Tuning an antibody Fv against the antitoxin HicB

The target is HicB from Rhodanobacteraceae, the antitoxin of a bacterial toxin–antitoxin pair, and the sequence here may be just one domain of it. The site is a helix face, partly hydrophobic and partly polar, with acidic loops alongside.

Target: MSTHRCDRYTELGPYIAWLNKINDGEYTIVVQIADHLPECADLPFETEEQALLAADVFAHQLQQSVRGAAVGQAGL

Starting antibody: VH: EVQLVQSGAEVKKPGASVKVSCKASGYTFTSYIIHWVRQAPGQGLEWIGGILPSSGATVYRRKFQGRVTMTADTSTSTVYMELSSLRSEDTAVYYCAREDDSGALGVWGQGTLVTVSS VL: DVQVTQSPSSLSASVGDRVTITCRSSQSSQSSNRKDYLSWYLHKPGKAPQLLIYEASNRESGVPDRFSGSGSGTDFTLTISSLQPEDFATYYCMQLLLPILTFGQGTKVEIK

A model of the two together, with the target as the first chain:
Amino acid sequence: MSTHRCDRYTELGPYIAWLNKINDGEYTIVVQIADHLPECADLPFETEEQALLAADVFAHQLQQSVRGAAVGQAGL
Amino acid sequence: EVQLVQSGAEVKKPGASVKVSCKASGYTFTSYIIHWVRQAPGQGLEWIGGILPSSGATVYRRKFQGRVTMTADTSTSTVYMELSSLRSEDTAVYYCAREDDSGALGVWGQGTLVTVSS
Amino acid sequence: DVQVTQSPSSLSASVGDRVTITCRSSQSSQSSNRKDYLSWYLHKPGKAPQLLIYEASNRESGVPDRFSGSGSGTDFTLTISSLQPEDFATYYCMQLLLPILTFGQGTKVEIK
């Protein structure tokens, strides 16, 4: 079992993926958007590559969620 | 108007592959995840996976990992789903759908019937 | 694995009836910042699914106000206040537990 930090980007900006190798063929991810708490994806992935691709999708969804909340709270 | 237009029906033999296209228009293609969802006869809706067109990043439902490949062509605003090693239980209508900012699927393609028969 | 279960699997009702359909997820939101990413869809044979409700309770533009959604966490309800002839269809809930989507098995609404 090991954890590895990956600094990554989406089109909405930088983020951190924490890649956890549970065993051969089982990887989990934690995604951290700047200034927010880390968020875990629920399902394991079979490869590091699949996990990191899923992390990009996950990060995009979180970045969109944060962007919408910030705009609504600002109330322009 | 936001639209997703899919390629036409396909008939395949078991063991073959099928590649379905979904052309997007009316919005910024690279900013929204496109999902693929299918419905087999007499069954409910089943999520297959999704693609973020800006980078080509994908996530697949576990049961399809290893058999499905999703790609995006930003020059034509088109996503593709290829399903390999087809079986008769893969007979279904395949839909593409766009994930809105709300996390819901607000825009759907018209569907593509894929028939797998021996 | 996330399980999303609808109840009932089917029902028969008359025009004008109040109909309720429930959706229960085996998993709630993972953090306090996650919205209830639950949506409801109408699906008729030969047509693409149609979004009715997003974020548990928000009606999509153009959807009649007889459709309403409620609930939070793991338990959600779609209500049709007065069933119309065009409302017979199969209804699905869908939960987005980032980044994974899971549909309920569907509820078929038939006219008596």

Every structure and outcome described here comes from computation, not from experiment. H: and L: mark the antibody's heavy and light chains, and unprefixed residues belong to the target. Numbering is sequential along each chain. Each round mutates the parent sequence, the best design so far.

Round 1 puts lysine in place of H:Thr30, which grazes Glu11, and asparagine in place of L:Gln30, which hydrogen-bonds to the Cys40 backbone. Swapped into the parent sequence, the pair hardly alters predicted binding. The shorter amide loses its bond, but L:Gln27 gains one to Asp42, perhaps compensating.

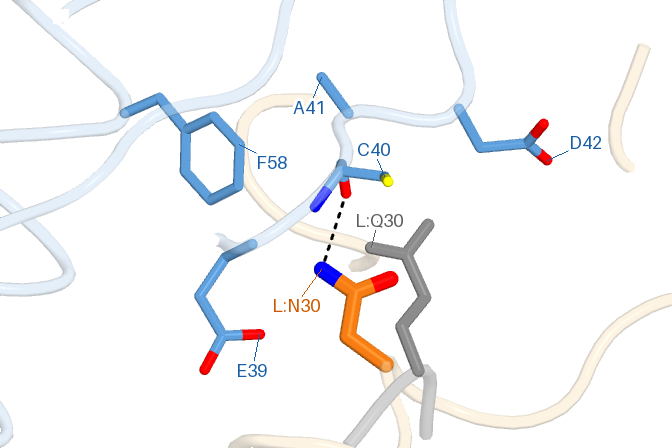
Asparagine (new, orange) in place of L:Gln30 (old, gray), near target residues Glu39, Cys40 and Asp42 (blue). Only one of the repeated predictions is pictured each time, with dashes for its possible hydrogen bonds; the description keeps to bonds found in a majority of the models.

Round 2 tries proline in place of L:Asn33, which has no lasting target contact. In a word, the prediction is neutral. Proline only brushes Ser65, Val66 and Ala69, probably too lightly to matter.

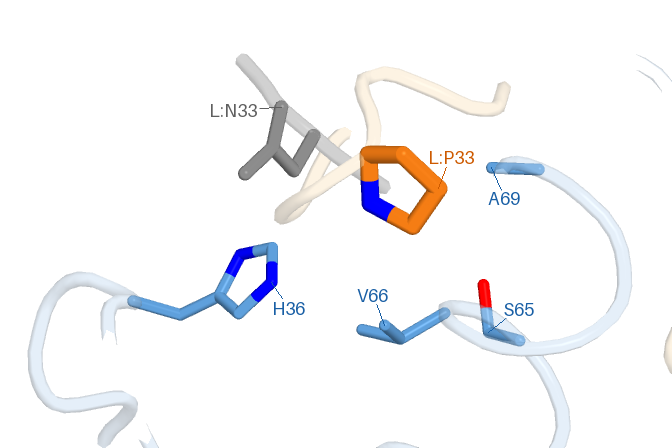
Proline in place of L:Asn33, with Ser65, Val66 and Ala69.

Round 3 puts threonine in place of H:Ala57, which rests against Leu53 and Asp56; asparagine in place of H:Glu99, which hydrogen-bonds to Gln61; and histidine in place of L:Gln27, which grazes Asp42. The variant is predicted to bind far less strongly than the parent sequence. It has no reliable modelled pose, so the cause cannot be traced.

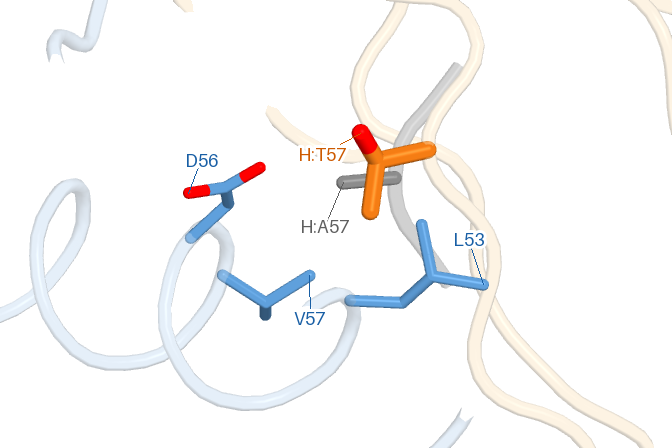
Threonine in place of H:Ala57, with Leu53, Asp56 and Val57.

Round 4 tries tyrosine in place of H:Ala57, beside Leu53 and Asp56, and lysine in place of L:Gln27, near Asp42. These mutations severely impair predicted binding. Again the pose is uncertain. Crowding at H:57 could explain both rounds, although both also change L:27.

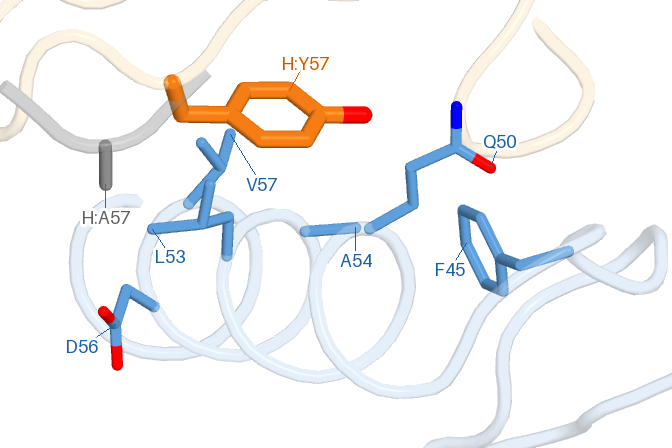
Tyrosine in place of H:Ala57, with Leu53, Ala54 and Asp56.

Round 5 puts tryptophan in place of H:Thr58, which skims Leu53, Ala54 and Val57; glutamine in place of H:Glu99, Gln61's partner; and histidine in place of L:Ser31, which grazes Glu39. The computed verdict is worse. Tryptophan lies against Gln50 and Leu53 and glutamine keeps the Gln61 bond, but H:Ser31 loses its backbone bond to Gln64. Added packing may come at the cost of fit elsewhere.

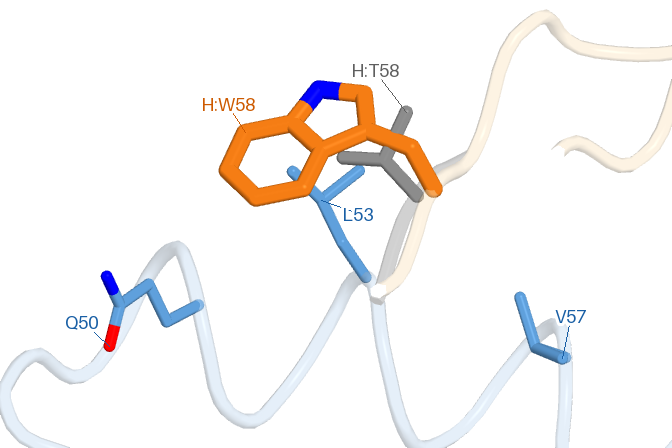
Tryptophan in place of H:Thr58, with Gln50, Leu53 and Val57.

Round 6 tries histidine in place of L:Gln30, the partner of the Cys40 backbone. This variant is expected to bind about as strongly as the parent sequence. Histidine merely brushes Glu39, while L:Leu97 and L:Pro99 gain packing nearby. The Cys40 bond looks dispensable.

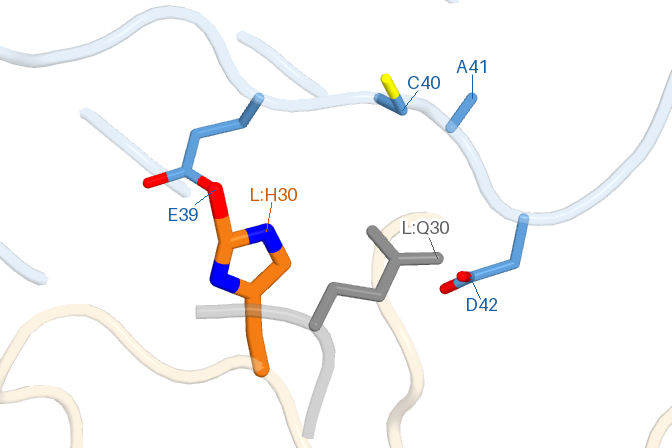
Histidine in place of L:Gln30, with Glu39 and Cys40.

Round 7 combines glutamate in place of that same L:Gln30 with proline in place of L:Leu98, which lies against Phe58, Gln61 and Leu62. Together they leave predicted binding about the same. Glutamate finds no steady partner and proline retains only Phe58, a loss perhaps offset by L:Pro99 reaching Val57.

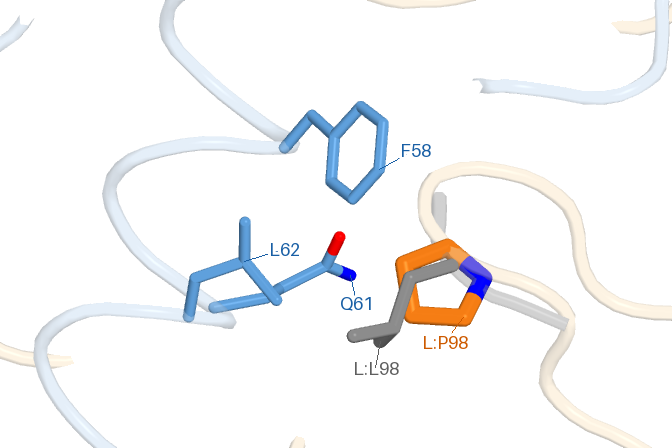
Proline in place of L:Leu98, with Phe58, Gln61 and Leu62.

Round 8 puts proline in place of both H:Ser31, whose backbone bonds to His60 and Gln64, and H:Ala57, beside Leu53 and Asp56, plus serine in place of L:Gln30, Cys40's partner. The prediction, in short, is worse. The prolines preserve their positions' contacts, but the Cys40 bond goes and H:Ile33 leaves His60, possibly because stiffer loops fit less well.

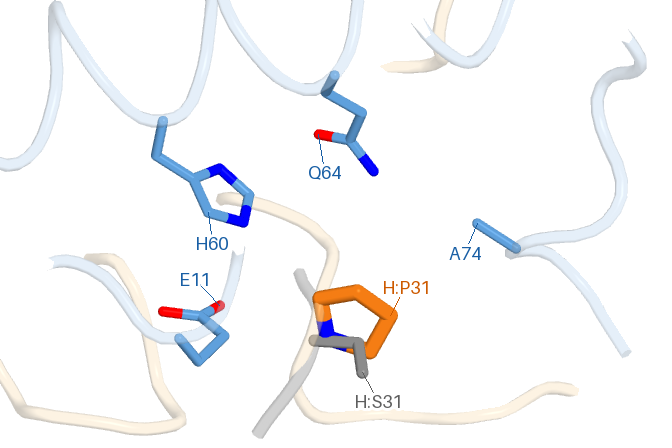
Proline in place of H:Ser31, with His60 and Gln64.

Round 9 tries isoleucine in place of L:Leu98, against Phe58, Gln61 and Leu62. Predicted binding is far weaker than the parent sequence's. No trustworthy pose emerges. Isoleucine branches closer to the backbone than leucine, which this loop may accommodate poorly: equal size does not mean equal shape.

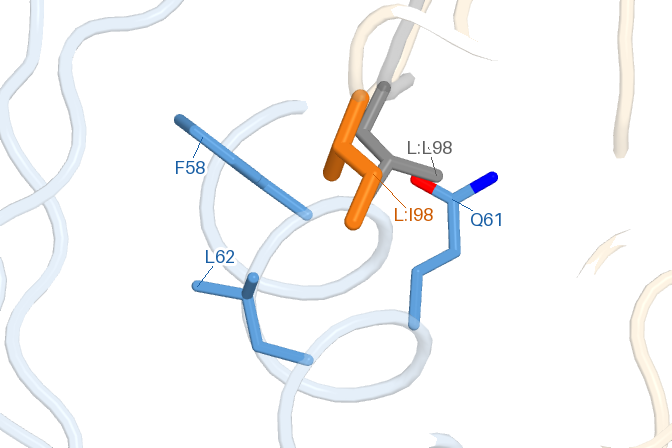
Isoleucine in place of L:Leu98, with Phe58, Gln61 and Leu62.

Round 10 puts asparagine in place of H:Leu52, which touches His60; tryptophan in place of H:Val59, which covers Ala54 and Val57; and lysine in place of L:Gln30, Cys40's partner. The combination sharply impairs modelled binding. Without a dependable pose, lost hydrophobic contact and crowding by tryptophan are only guesses.

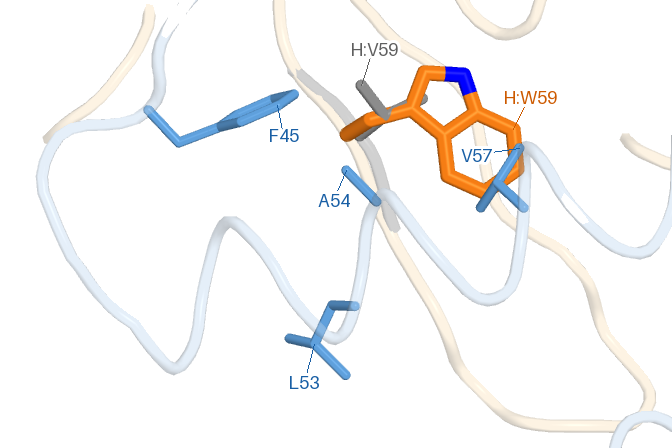
Tryptophan in place of H:Val59, overlaid on the parent's pose, with Ala54 and Val57.

Round 11 tries lysine in place of L:Leu98, against Phe58, Gln61 and Leu62. In a word, the prediction is better, and this becomes the parent sequence. Lysine keeps Phe58 and Gln61 but not Leu62, and L:Tyr37 loses its Ser65 bond, so the contacts do not explain the gain. A flexible carbon chain with a polar tip may suit this mixed surface.

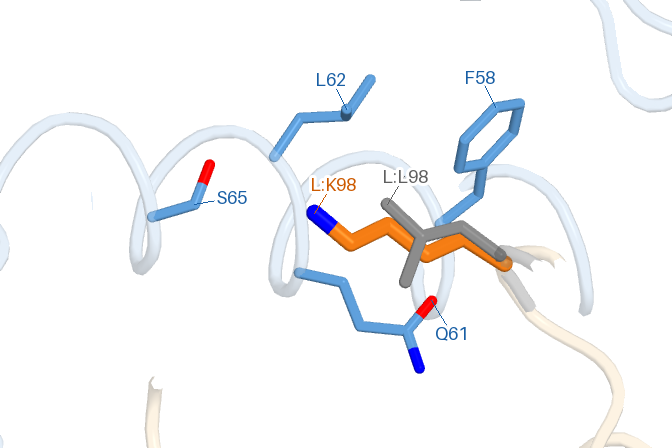
Lysine in place of L:Leu98, with Phe58, Gln61 and Ser65.

Round 12 puts asparagine in place of H:Ser55, which lacks a steady partner, and glycine in place of L:Lys98, against Phe58 and Gln61. The variant is predicted to bind more strongly, and both mutations carry forward. Asparagine, longer than serine, hydrogen-bonds to Asp56. Glycine makes little contact, but L:Leu96 settles onto Gln61 and L:Tyr37 regains Ser65. Either mutation could be responsible.

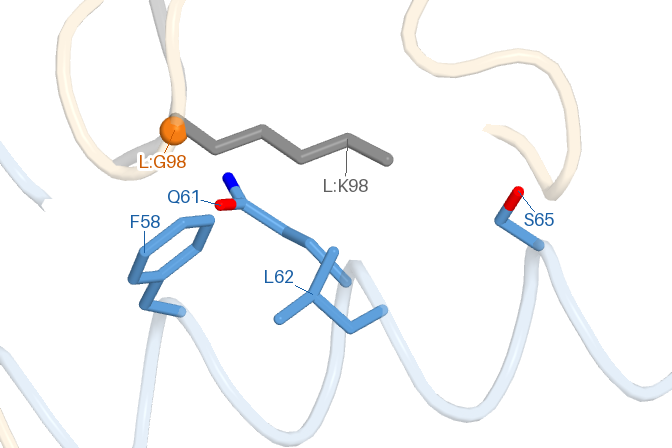
Glycine in place of L:Lys98, with Phe58, Gln61 and Ser65.

Round 13 puts aspartate in place of L:Asn33, now bonded to Ser65; alanine in place of L:Leu97, without steady contact; and arginine in place of L:Gly98, which skims Ala41, Phe58 and Gln61. Swapped in, they boost predicted binding, and all three are kept. Aspartate retains Ser65, alanine stays clear, and arginine spans Phe58, Gln61 and Leu62. H:Ser31 and H:Tyr32 engage Arg67 and H:Arg62 forms a salt bridge with Glu46, although some bonds to Gln64 go. The gain may reflect this broader adjustment.

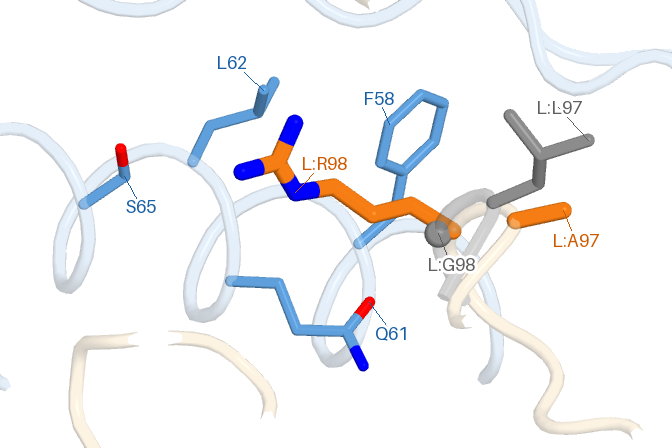
Arginine in place of L:Gly98 and alanine in place of L:Leu97, with Phe58, Gln61 and Leu62.

Round 14 puts tryptophan in place of H:Tyr32, against Arg67; leucine in place of H:Glu99, bonded to Gln61 and Gln64; and threonine in place of L:Pro99, against Val57 and Phe58. The computed verdict is much worse. Tryptophan shifts to Gln64, threonine trades Val57 for Ala41, and leucine touches Gln61 with a side chain that cannot hydrogen-bond. Each could contribute.

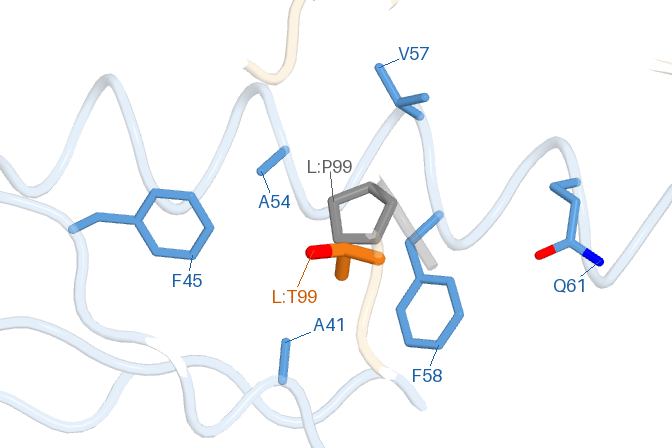
Threonine in place of L:Pro99, with Ala41, Val57 and Phe58.

Round 15 puts glutamate in place of H:Ser31, backbone-bonded to His60 and Arg67; asparagine in place of H:Asp101, salt-bridged to Arg67; and tryptophan in place of L:Tyr37, bonded to Ser65. The variant is expected to bind less strongly than the parent sequence. Glutamate takes over the salt bridge, asparagine loosens, and tryptophan only leans on Ser65. H:Glu99 and H:Asp100 also lose their Gln64 bonds, suggesting a disturbed polar network.

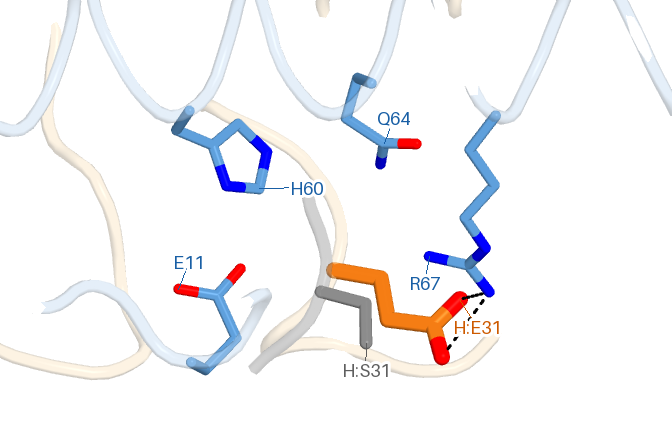
Glutamate in place of H:Ser31, with His60, Gln64 and Arg67.

Round 16 tries threonine in place of H:Asn55, bonded to Asp56, and leucine in place of L:Pro99, against Val57 and Phe58. The pair greatly impairs predicted binding. Leucine keeps that packing and adds Ala41, but both H:55 and H:Ala57 lose Asp56, and H:Ser31 and H:Tyr32 lose Arg67. Asparagine's reach, proline's rigidity or both may matter.

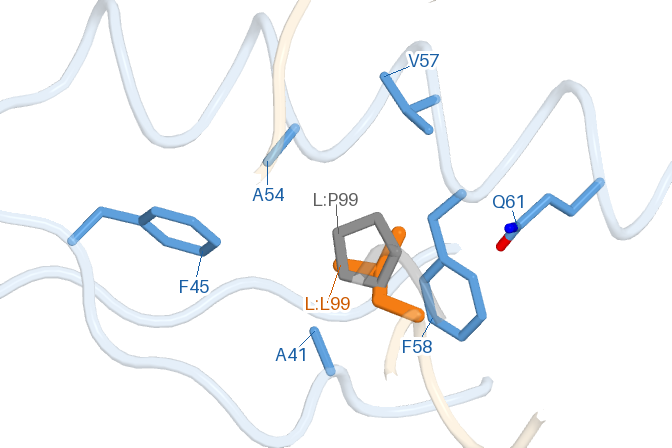
Leucine in place of L:Pro99, with Ala41, Val57 and Phe58.

Round 17 puts glutamine in place of L:Tyr37, bonded to Ser65, and asparagine in place of L:Arg98, across Phe58, Gln61 and Leu62. Summed up, the prediction is neutral, and the parent sequence stays. Glutamine loses Ser65, but asparagine retains Phe58 and hydrogen-bonds to Gln61, plausibly an even trade.

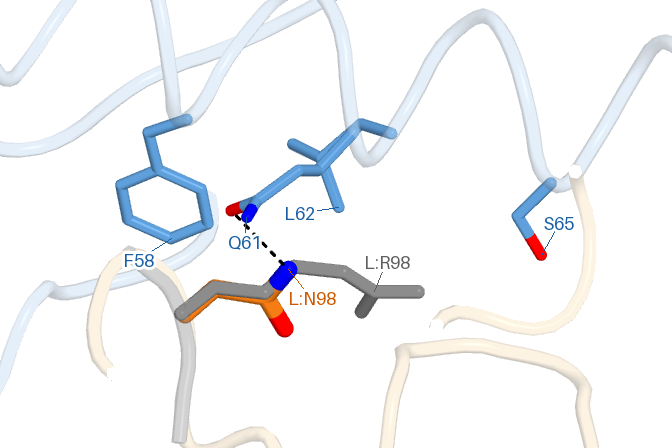
Asparagine in place of L:Arg98, with Phe58, Gln61 and Ser65.

Round 18 puts tryptophan in place of H:Tyr32, against Arg67; threonine in place of L:Gln27, now bonded to Asp42; and leucine in place of L:Arg98, across Phe58, Gln61 and Leu62. The variant is predicted to bind far less strongly. Leucine keeps arginine's packing, but the Asp42 bond disappears. As in round 14, tryptophan moves to Gln64 and neighbouring hydrogen bonds vanish, making it a suspect, though it is never tested alone.

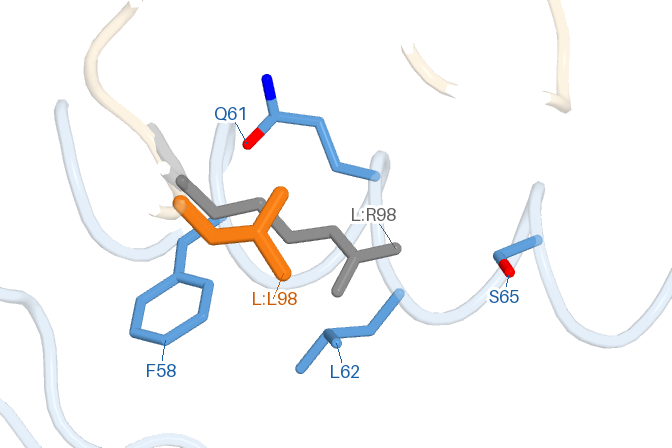
Leucine in place of L:Arg98, with Phe58, Gln61 and Leu62.

The best design comes from round 13 and is predicted to bind far better than the start, with a confidently modelled interface. Its new residues are H:Asn55, L:Asp33, L:Ala97 and L:Arg98.

Final antibody: VH: EVQLVQSGAEVKKPGASVKVSCKASGYTFTSYIIHWVRQAPGQGLEWIGGILPSNGATVYRRKFQGRVTMTADTSTSTVYMELSSLRSEDTAVYYCAREDDSGALGVWGQGTLVTVSS VL: DVQVTQSPSSLSASVGDRVTITCRSSQSSQSSDRKDYLSWYLHKPGKAPQLLIYEASNRESGVPDRFSGSGSGTDFTLTISSLQPEDFATYYCMQLARPILTFGQGTKVEIK

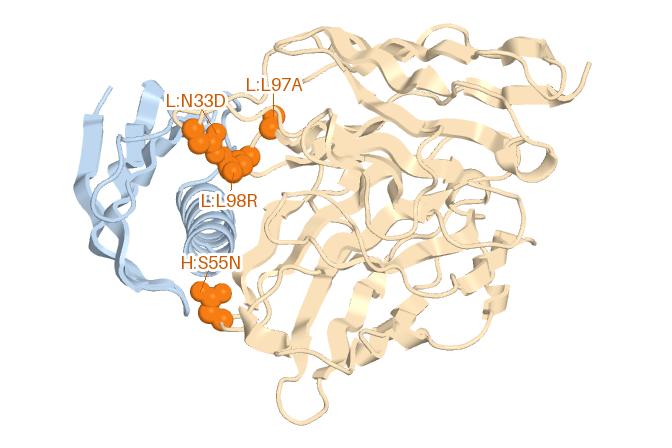
The whole final complex, with the target pale blue, the antibody pale orange and changed side chains as orange spheres.

The predictions favor compact nonpolar side chains along the helix's hydrophobic stretch: H:Ala57 on Leu53, H:Val59 on Ala54 and Val57, and L:Pro99 on Val57 and Phe58, with H:Ile33 and H:Leu52 against His60. Around these they favor polar partners: H:Asn55 for Asp56, H:Glu99 for Gln61 and Gln64, H:Asp101 and H:Tyr32 for Arg67, and H:Arg62 for Glu46. Most of this rests on modelled contacts and combined mutations.

The clearest single-mutation evidence is at L:98, where the predictions favor lysine over leucine and strongly disfavor isoleucine. Arginine, glycine and asparagine also serve there in combinations, so positive charge appears optional, while L:30 tolerates several polar residues. The predictions argue against added bulk at H:32 and H:57 through H:59, removing the acids at H:99 and H:101, and replacing L:Pro99.